User: The target is the putative Se/S carrier protein-like domain-containing protein from Porphyromonas: MSYEADSRFFLFSTTRDFIRAMKAAEQAELTYRVIAVPTHLSAECGMCLHISSAQEELLETILKRISIPYTIGI

The starting antibody Fv, numbered sequentially along each chain, is: VH: QVQLVQSGAEVKKPGASVKVSCKAFGYNFLSLMLHWVRQAPGQGLEWVGWIIIKLGTTNYAQKFQGRVTMTRDTSISTAYMELSRLRSDDTAVYYCARLRLDDEDPDIWGQGTMVTVSS VL: DIQMTQSPSSVSASVGDRVTIACRASESIEDFLNWYQQRPGKAPQLLIYAADNLESGVPSRFSGSGSGTDFTLTINSLQPEDFATYYCQQYFTASITFGGGTKLEIK

Predicted starting complex, target first:
Amino acid sequence: MSYEADSRFFLFSTTRDFIRAMKAAEQAELTYRVIAVPTHLSAECGMCLHISSAQEELLETILKRISIPYTIGI
Amino acid sequence: QVQLVQSGAEVKKPGASVKVSCKAFGYNFLSLMLHWVRQAPGQGLEWVGWIIIKLGTTNYAQKFQGRVTMTRDTSISTAYMELSRLRSDDTAVYYCARLRLDDEDPDIWGQGTMVTVSS
Amino acid sequence: DIQMTQSPSSVSASVGDRVTIACRASESIEDFLNWYQQRPGKAPQLLIYAADNLESGVPSRFSGSGSGTDFTLTINSLQPEDFATYYCQQYFTASITFGGGTKLEIK
């Protein structure tokens, strides 16, 4: 399975950070999915946020403001 | 008052399926991440999996992959756990719960549903 | 999966005693550990979250400590209502695991 070229995967090392990030995305009314981390990527939590590239900068701003560490995969 | 209320006890034969319900009260159901945890008589707690209610996304313990399905009906604020191909060692109390995993969510458990699997 | 080992499996103690219960993770879980109390015939109740944070409404005689792989639940001045089974639970990963439980019996 391949993902769309505009996909962005936000990755977390812990479940606490993943849940906090998911809630922040919801509160900001982003369009997102929760999926298992794709096999070409890795993260200790095992789950990630899947969003469009158009929303990448907004989500980054939110997560940095609330000090949630993350990495981004494509 | 926030509550999780589960369906009643079930008696099943080996090979059958069971579907346990968990209805949420006093709560924004769409905001829930619900866990299912079971406990065989005289034994410890065993995590079965979770469901993110708004998204329908699930994560199951490896032991239950292929036999468990977690779903929800948002119109009646109810989550379900279905376990198929039952065997006697599936006899347990099954709990639905909201667990505190982010330092903010309250920890809330249903009353439990006894599922007995016997010939 | 991260395995959680509790010890002892059971303990008998008297009212007023200090009791400690241990939980060990198979790999580091930092401080992502909850402790639960389960009284006979009841659903579990959260006592401590994030290793050492007391849940609202839980008596101060309960405390938690530890990080990494080794964790302890302590009950000071044991009361009759503390007769129960205690479980640790990790949430470092999205796949949750519980310890095997420690049954506390009051002499």
């Amino acid at each position: 399975m391949s993902y769309e070229a505009d996909s962005r995967f936000f990755l977390f090392s812990t479940t606490r950070d993943f849940i906090r990030a998911m809630k922040a995305a919801e509160q900001a009314e982003l369009t997102y999915r929760v999926i298992a981390v794709p096999t070409h990527l890795s993260a200790e939590c095992g789950m990630c946020l899947h969003i469009s590239s158009a929303q990448e900068e907004l989500l980054e701003t939110i997560l940095k403001r609330i000090s949630i560490p993350y990495t981004i995969g494509i | 008052q926030v509550q999780l209320v589960q369906s009643g006890a079930e008696v099943k034969k080996p090979g059958a399926s069971v579907k346990v319900s968990c209805k949420a009260f006093g709560y924004n159901f769409l905001s829930l991440m619900l866990h299912w945890v079971r406990q065989a008589p005289g034994q410890g707690l065993e995590w079965v999996g979770w469901i993110i209610i708004k998204l329908g996304t699930t994560n199951y313990a490896q032991k239950f992959q292929g036999r468990v399905t977690m779903t929800r009906d948002t119109s009646i604020s109810t989550a379900y756990m279905e376990l198929s191909r039952l065997r006697s060692d599936d006899t347990a109390v099954y709990y639905c719960a909201r667990l505190r995993l982010d330092d903010e969510d309250p920890d809330i458990w249903g009353q439990g549903t006894m599922v007995t699997v016997s010939s | 999966d991260i395995q959680m080992t509790q010890s002892p499996s059971s303990v008998s103690a008297s009212v007023g005693d200090r009791v400690t219960i241990a939980c060990r993770a198979s790999e580091s879980i930092e401080d992502f550990l909850n402790w639960y109390q389960q009284r006979p015939g009841k659903a579990p109740q959260l006592l401590i979250y994030a290793a050492d944070n007391l849940e609202s409404g839980v008596p101060s005689r309960f405390s938690g400590s530890g990080s990494g792989t080794d964790f302890t639940l302590t009950i000071n001045s044991l009361q009759p209502e503390d007769f129960a089974t205690y479980y640790c639970q990790q949430y470092f990963t999205a796949s949750i695991t519980f310890g095997g439980g420690t049954k506390l019996e009051i002499k």

Model: Every structure and binding outcome here comes from prediction, not measurement.

User: VL Tyr91 grazes target Thr15 and Arg16. What's the binding outcome of Tyr91Leu?

Model: A large predicted reduction, with no reliable bound structure. Such light contacts hardly explain it; perhaps the ring supports its own loop.

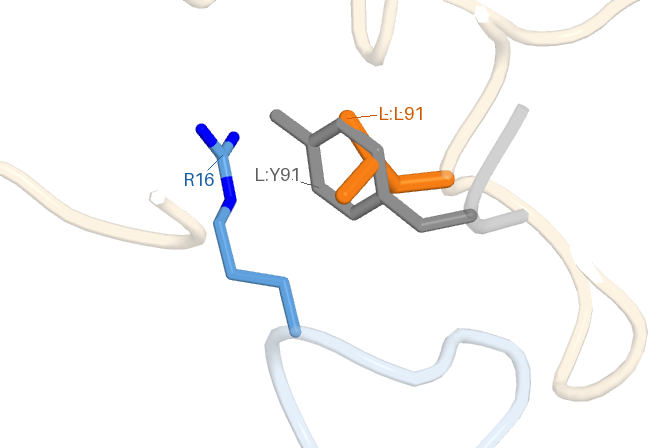
VL Tyr91Leu near target Arg16, with the old side chain gray, the new one orange and the target blue. Here and below, any dashes link polar atoms that lie close in one sampled model; the text goes by what most predictions agree on, which may be fewer bonds.

User: VH Glu104 has no consistent target contact. Does binding survive Glu104Asp intact?

Model: Yes, and predicted binding improves, making this the current lead. Asp104 just brushes target Lys23. VL Ala94 gains contact with target Met47, while VH Asp103 and VL Asp31 lose salt bridges to target Arg16. These shifts don't clearly explain the gain.

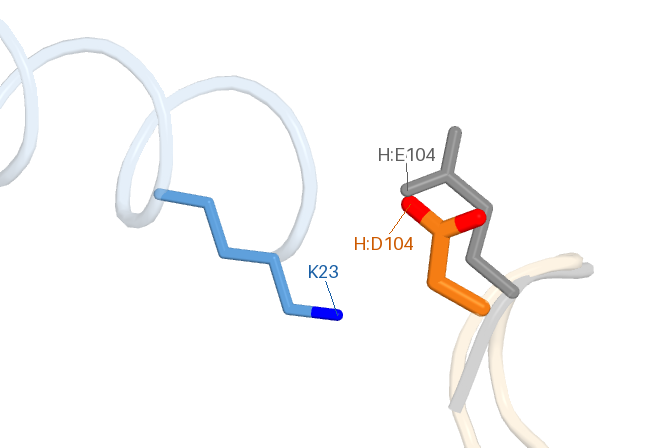
VH Glu104Asp with target Lys23.

User: VL Phe32 rests against target Thr14 and Arg16. Is Phe32Asp favourable or unfavourable?

Model: Strongly unfavourable, as modelled. Aspartate scarcely reaches either residue, and other contacts disappear, including VL Ala94's backbone hydrogen bond to target Cys45. A negative charge near arginine apparently cannot replace the ring's broad surface.

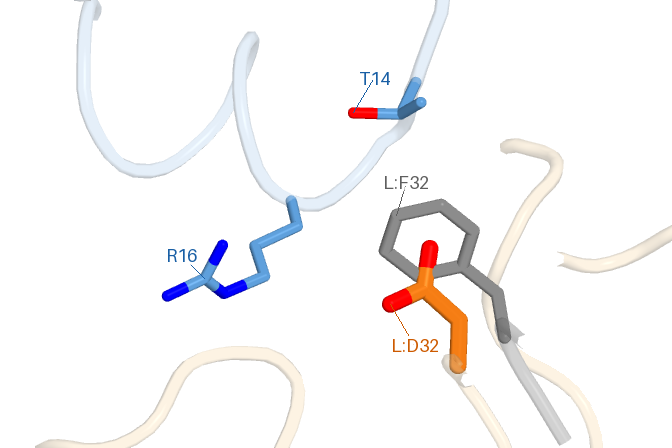
VL Phe32Asp with target Thr14 and Arg16.

User: VL Phe92 lies against target Thr14 and Glu44, and its backbone hydrogen-bonds twice to Thr15. Is Phe92Lys a gain or a loss?

Model: A predicted gain, so it joins VH Asp104 in the current lead. Lysine keeps the target Thr14 and Thr15 contacts and adds a salt bridge to Glu44. Its hydrocarbon stem probably stands in for the ring while its tip pairs with the acid.

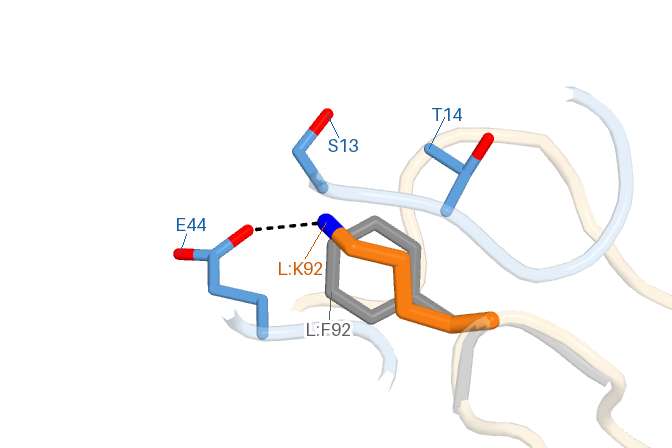
VL Phe92Lys with target Ser13, Thr14 and Glu44.

User: Back at VL Phe32, against target Thr14 and Arg16, does Phe32Ala reduce the binder's hold?

Model: Yes, the predicted hold is greatly reduced. Alanine makes no lasting contact, and the VL Lys92 bridge to target Glu44 and VL Ala94 bond to target Cys45 both go. Together with the aspartate result, this suggests the ring's bulk helps seat the neighbouring loop.

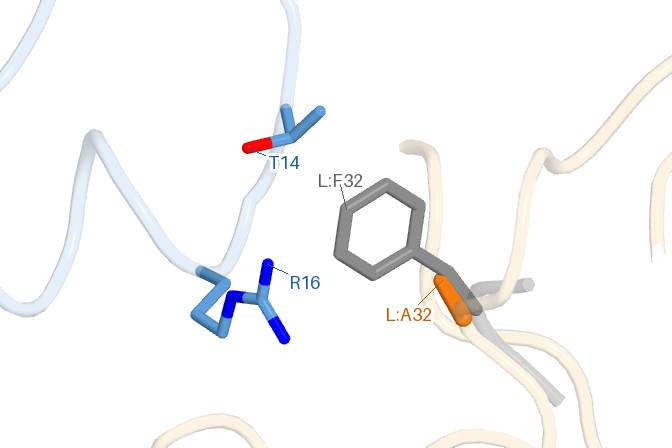
VL Phe32Ala with target Thr14 and Arg16.

User: VH Lys54 touches target Glu26 and forms a salt bridge with it. What's the outcome of Lys54Tyr?

Model: A large reduction in computed binding. Tyrosine contacts and hydrogen-bonds to both target Glu26 and Tyr32, but these neutral interactions seem a poor exchange for the charge pair.

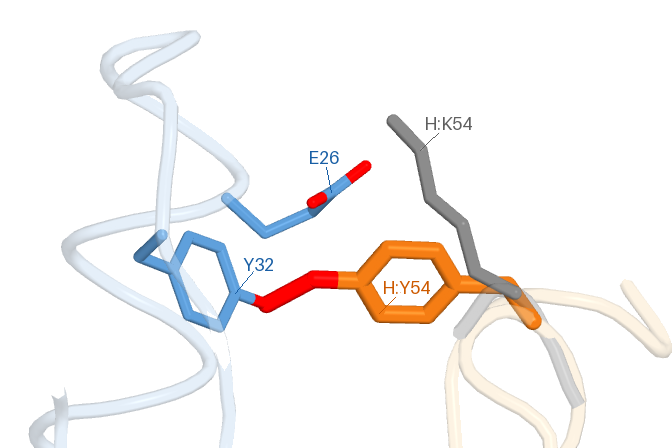
VH Lys54Tyr with target Glu26 and Tyr32.

User: VH Leu101 sits against Ile19 on a target helix. Does binding survive Leu101Glu intact?

Model: No, it is predicted to weaken sharply. Glutamate still reaches target Ile19, but placing a charge against that nonpolar side chain probably costs it favourable contact with water.

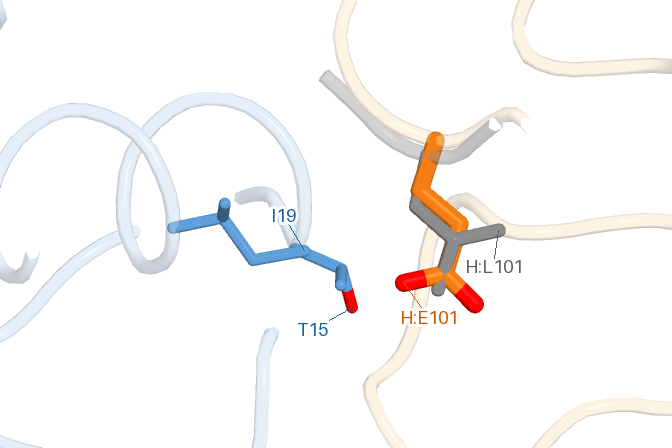
VH Leu101Glu with target Thr15 and Ile19.

User: VL Lys92 touches target Thr14, bonds to Thr15 and pairs with Glu44. State whether Lys92His is favourable or unfavourable.

Model: Very unfavourable in the prediction. Histidine keeps target Thr14 and one Thr15 bond but loses the Glu44 bridge, and VL Tyr91 loses a backbone bond to target Thr15. Shorter and mostly uncharged, histidine is probably a poor partner for the acid.

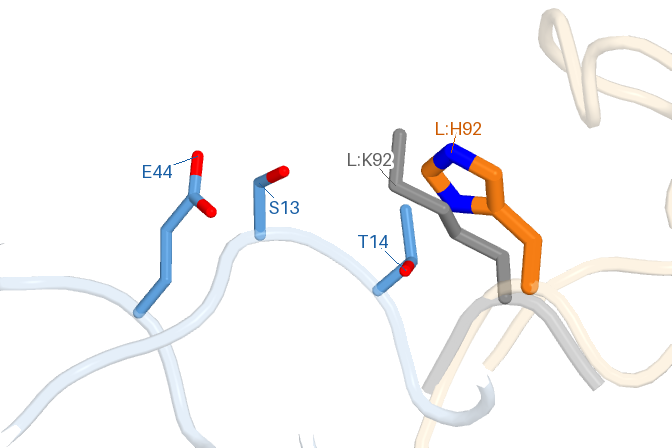
VL Lys92His with target Ser13, Thr14 and Glu44.

User: Starting from those same VL Lys92 contacts, is Lys92Tyr a gain or a loss?

Model: A large predicted loss. Tyrosine also keeps target Thr14 and one Thr15 bond without bridging to Glu44, and VL Ala94's bond to target Cys45 breaks. Again, the positive charge seems to matter.

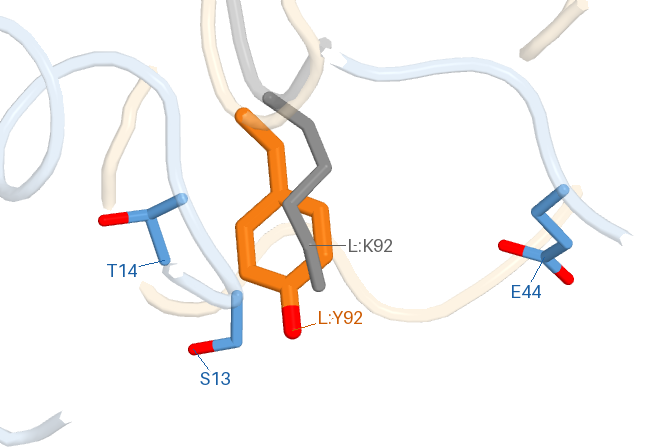
VL Lys92Tyr with target Ser13, Thr14 and Glu44.

User: VL Ala94 nestles against target Cys45 and Met47, with backbone bonds to Thr15 and Cys45. Does Ala94Ser reduce the hold?

Model: Yes, the modelled hold falls steeply. Serine retains only the target Thr15 bond, and VL Lys92 loses its salt bridge. The added hydroxyl may be too polar or bulky for this snug site.

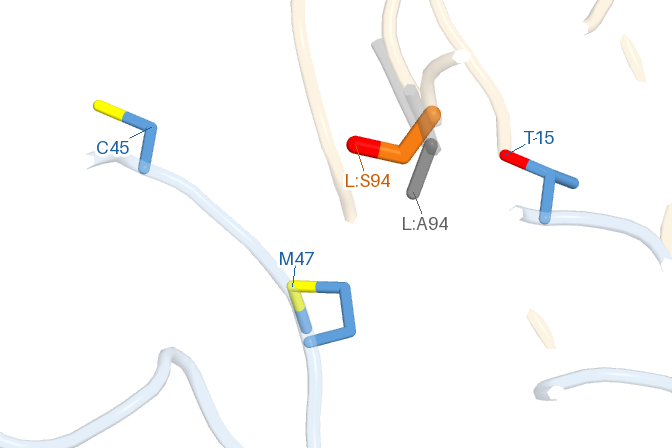
VL Ala94Ser with target Thr15, Cys45 and Met47.

User: In the current lead, VL Tyr91's backbone bonds to target Thr15. What's the outcome of Tyr91Arg?

Model: A large predicted reduction, with no trustworthy placement on the target. Like leucine, arginine removes an aromatic ring that may brace the loop.

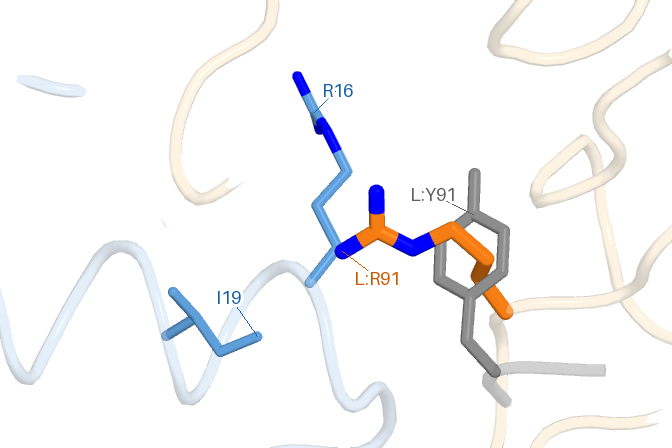
VL Tyr91Arg with target Arg16 and Ile19.

User: VH Asp102 touches target Ile19 and pairs with Lys23. Does binding survive Asp102Glu intact?

Model: Yes, predicted binding is about the same, and the current lead keeps aspartate. Glutamate preserves both contacts and also reaches target Arg16 and Arg20. The retained charge pair probably counts for more than the extra reach.

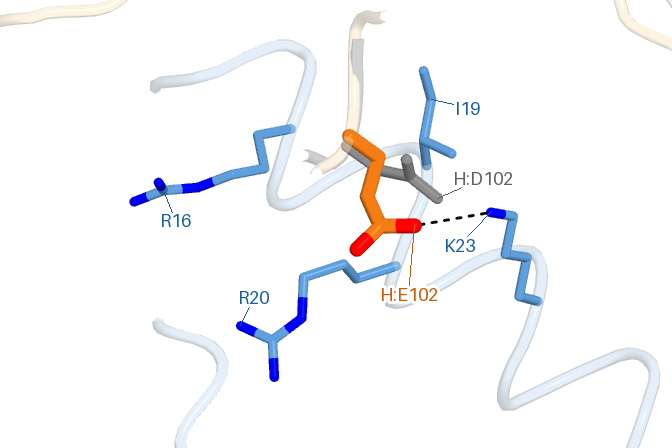
VH Asp102Glu with target Arg16, Ile19, Arg20 and Lys23.

User: At that same VH aspartate, beside target Ile19 and Lys23, is Asp102Tyr favourable or unfavourable?

Model: Predicted to be strongly unfavourable, leaving no dependable complex to inspect. A bulky neutral ring presumably suits this positively charged helix less well than either acid.

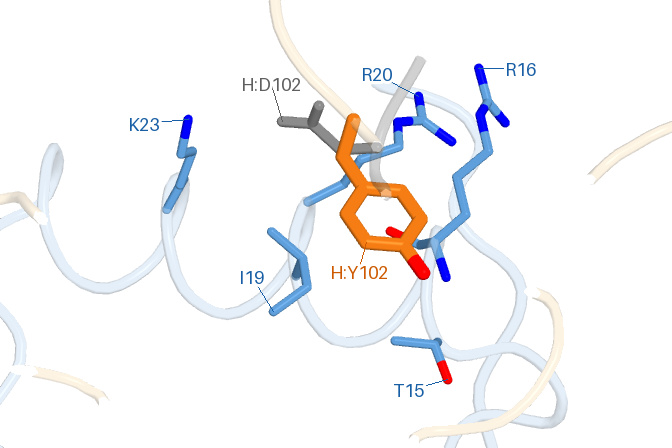
VH Asp102Tyr with target Thr15, Arg16, Ile19, Arg20 and Lys23.

User: VH Asp104 now lacks any persistent target contact. Is the reversal, Asp104Glu, a gain or a loss?

Model: Seemingly neither; a computed wash, so aspartate stays. Glutamate has no persistent contact either, and VL Tyr91 loses its bond to target Thr15. Aspartate's advantage in the earlier round may depend on the surrounding sequence.

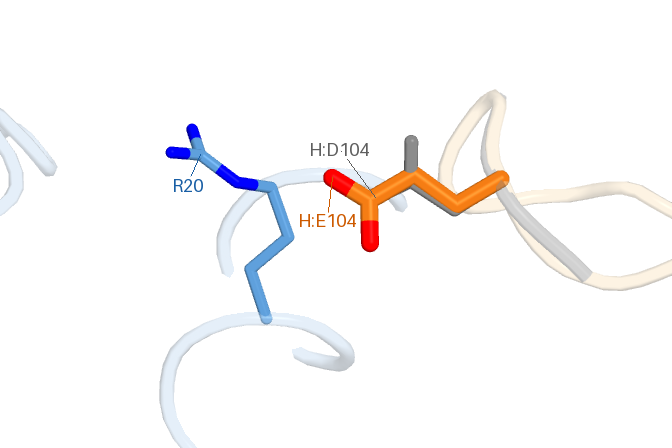
VH Asp104Glu with target Arg20.

User: VL Tyr91 bonds to target Thr15 through its backbone. Does Tyr91Phe reduce the hold?

Model: No, the predicted hold becomes firmer, and the substitution enters the current lead. The backbone bond persists, and VH Asp102 gains contact with target Arg20. Given the leucine and arginine results, the ring appears important, though the contacts don't clearly show why removing its hydroxyl helps.

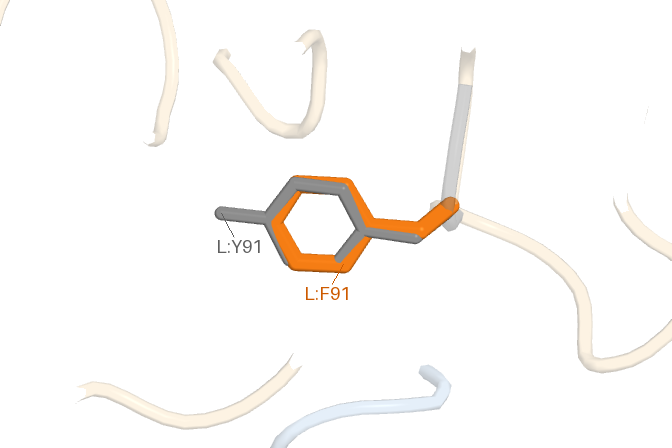
VL Tyr91Phe, with no target residue near enough to draw.

User: Which design is best overall?

Model: The one carrying VH Glu104Asp, VL Phe92Lys and VL Tyr91Phe, predicted to bind far better than the start: VH: QVQLVQSGAEVKKPGASVKVSCKAFGYNFLSLMLHWVRQAPGQGLEWVGWIIIKLGTTNYAQKFQGRVTMTRDTSISTAYMELSRLRSDDTAVYYCARLRLDDDDPDIWGQGTMVTVSS VL: DIQMTQSPSSVSASVGDRVTIACRASESIEDFLNWYQQRPGKAPQLLIYAADNLESGVPSRFSGSGSGTDFTLTINSLQPEDFATYYCQQFKTASITFGGGTKLEIK

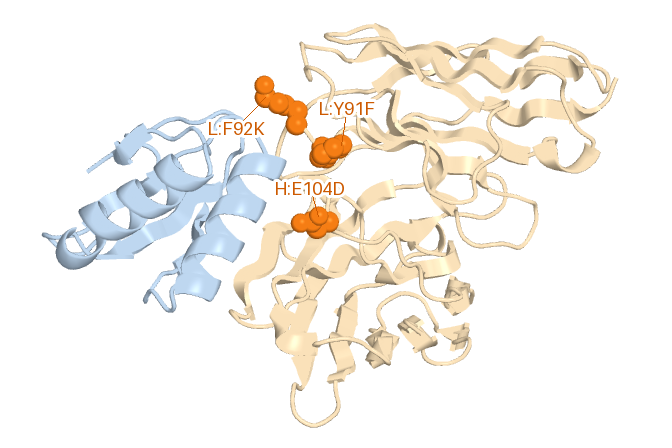
The final complex, with the target pale blue, the binder pale orange and the substituted side chains as orange spheres.

User: What does this target want from a binder?

Model: The predictions favour matched charges: lysines at VL 92 and VH 54 for target Glu44 and Glu26, respectively, and an acid at VH 102 for target Lys23. They also favour nonpolar contact, with VL Phe32 against target Thr14 and Arg16, VH Leu101 against target Ile19, and little VL Ala94 beside target Met47. VL 91 does best as phenylalanine, while either acid serves at VH 104 once VL Lys92 is present.

The backbone of VL 91 to 94 grips target Thr15 and Cys45. VH Met33, Trp50, Ile52 and Leu55 cover target Ile19, Met22, Tyr32, Val34 and Met47, and VH Asp103 and Asp105 pair with target Arg16 and Lys23, though no round varies these residues.

The predictions argue against removing the rings at VL 32 and 91, adding polarity at VL 94 or VH 101, and trading the charges at VL 92, VH 54 or VH 102 for neutral rings, even when new hydrogen bonds form.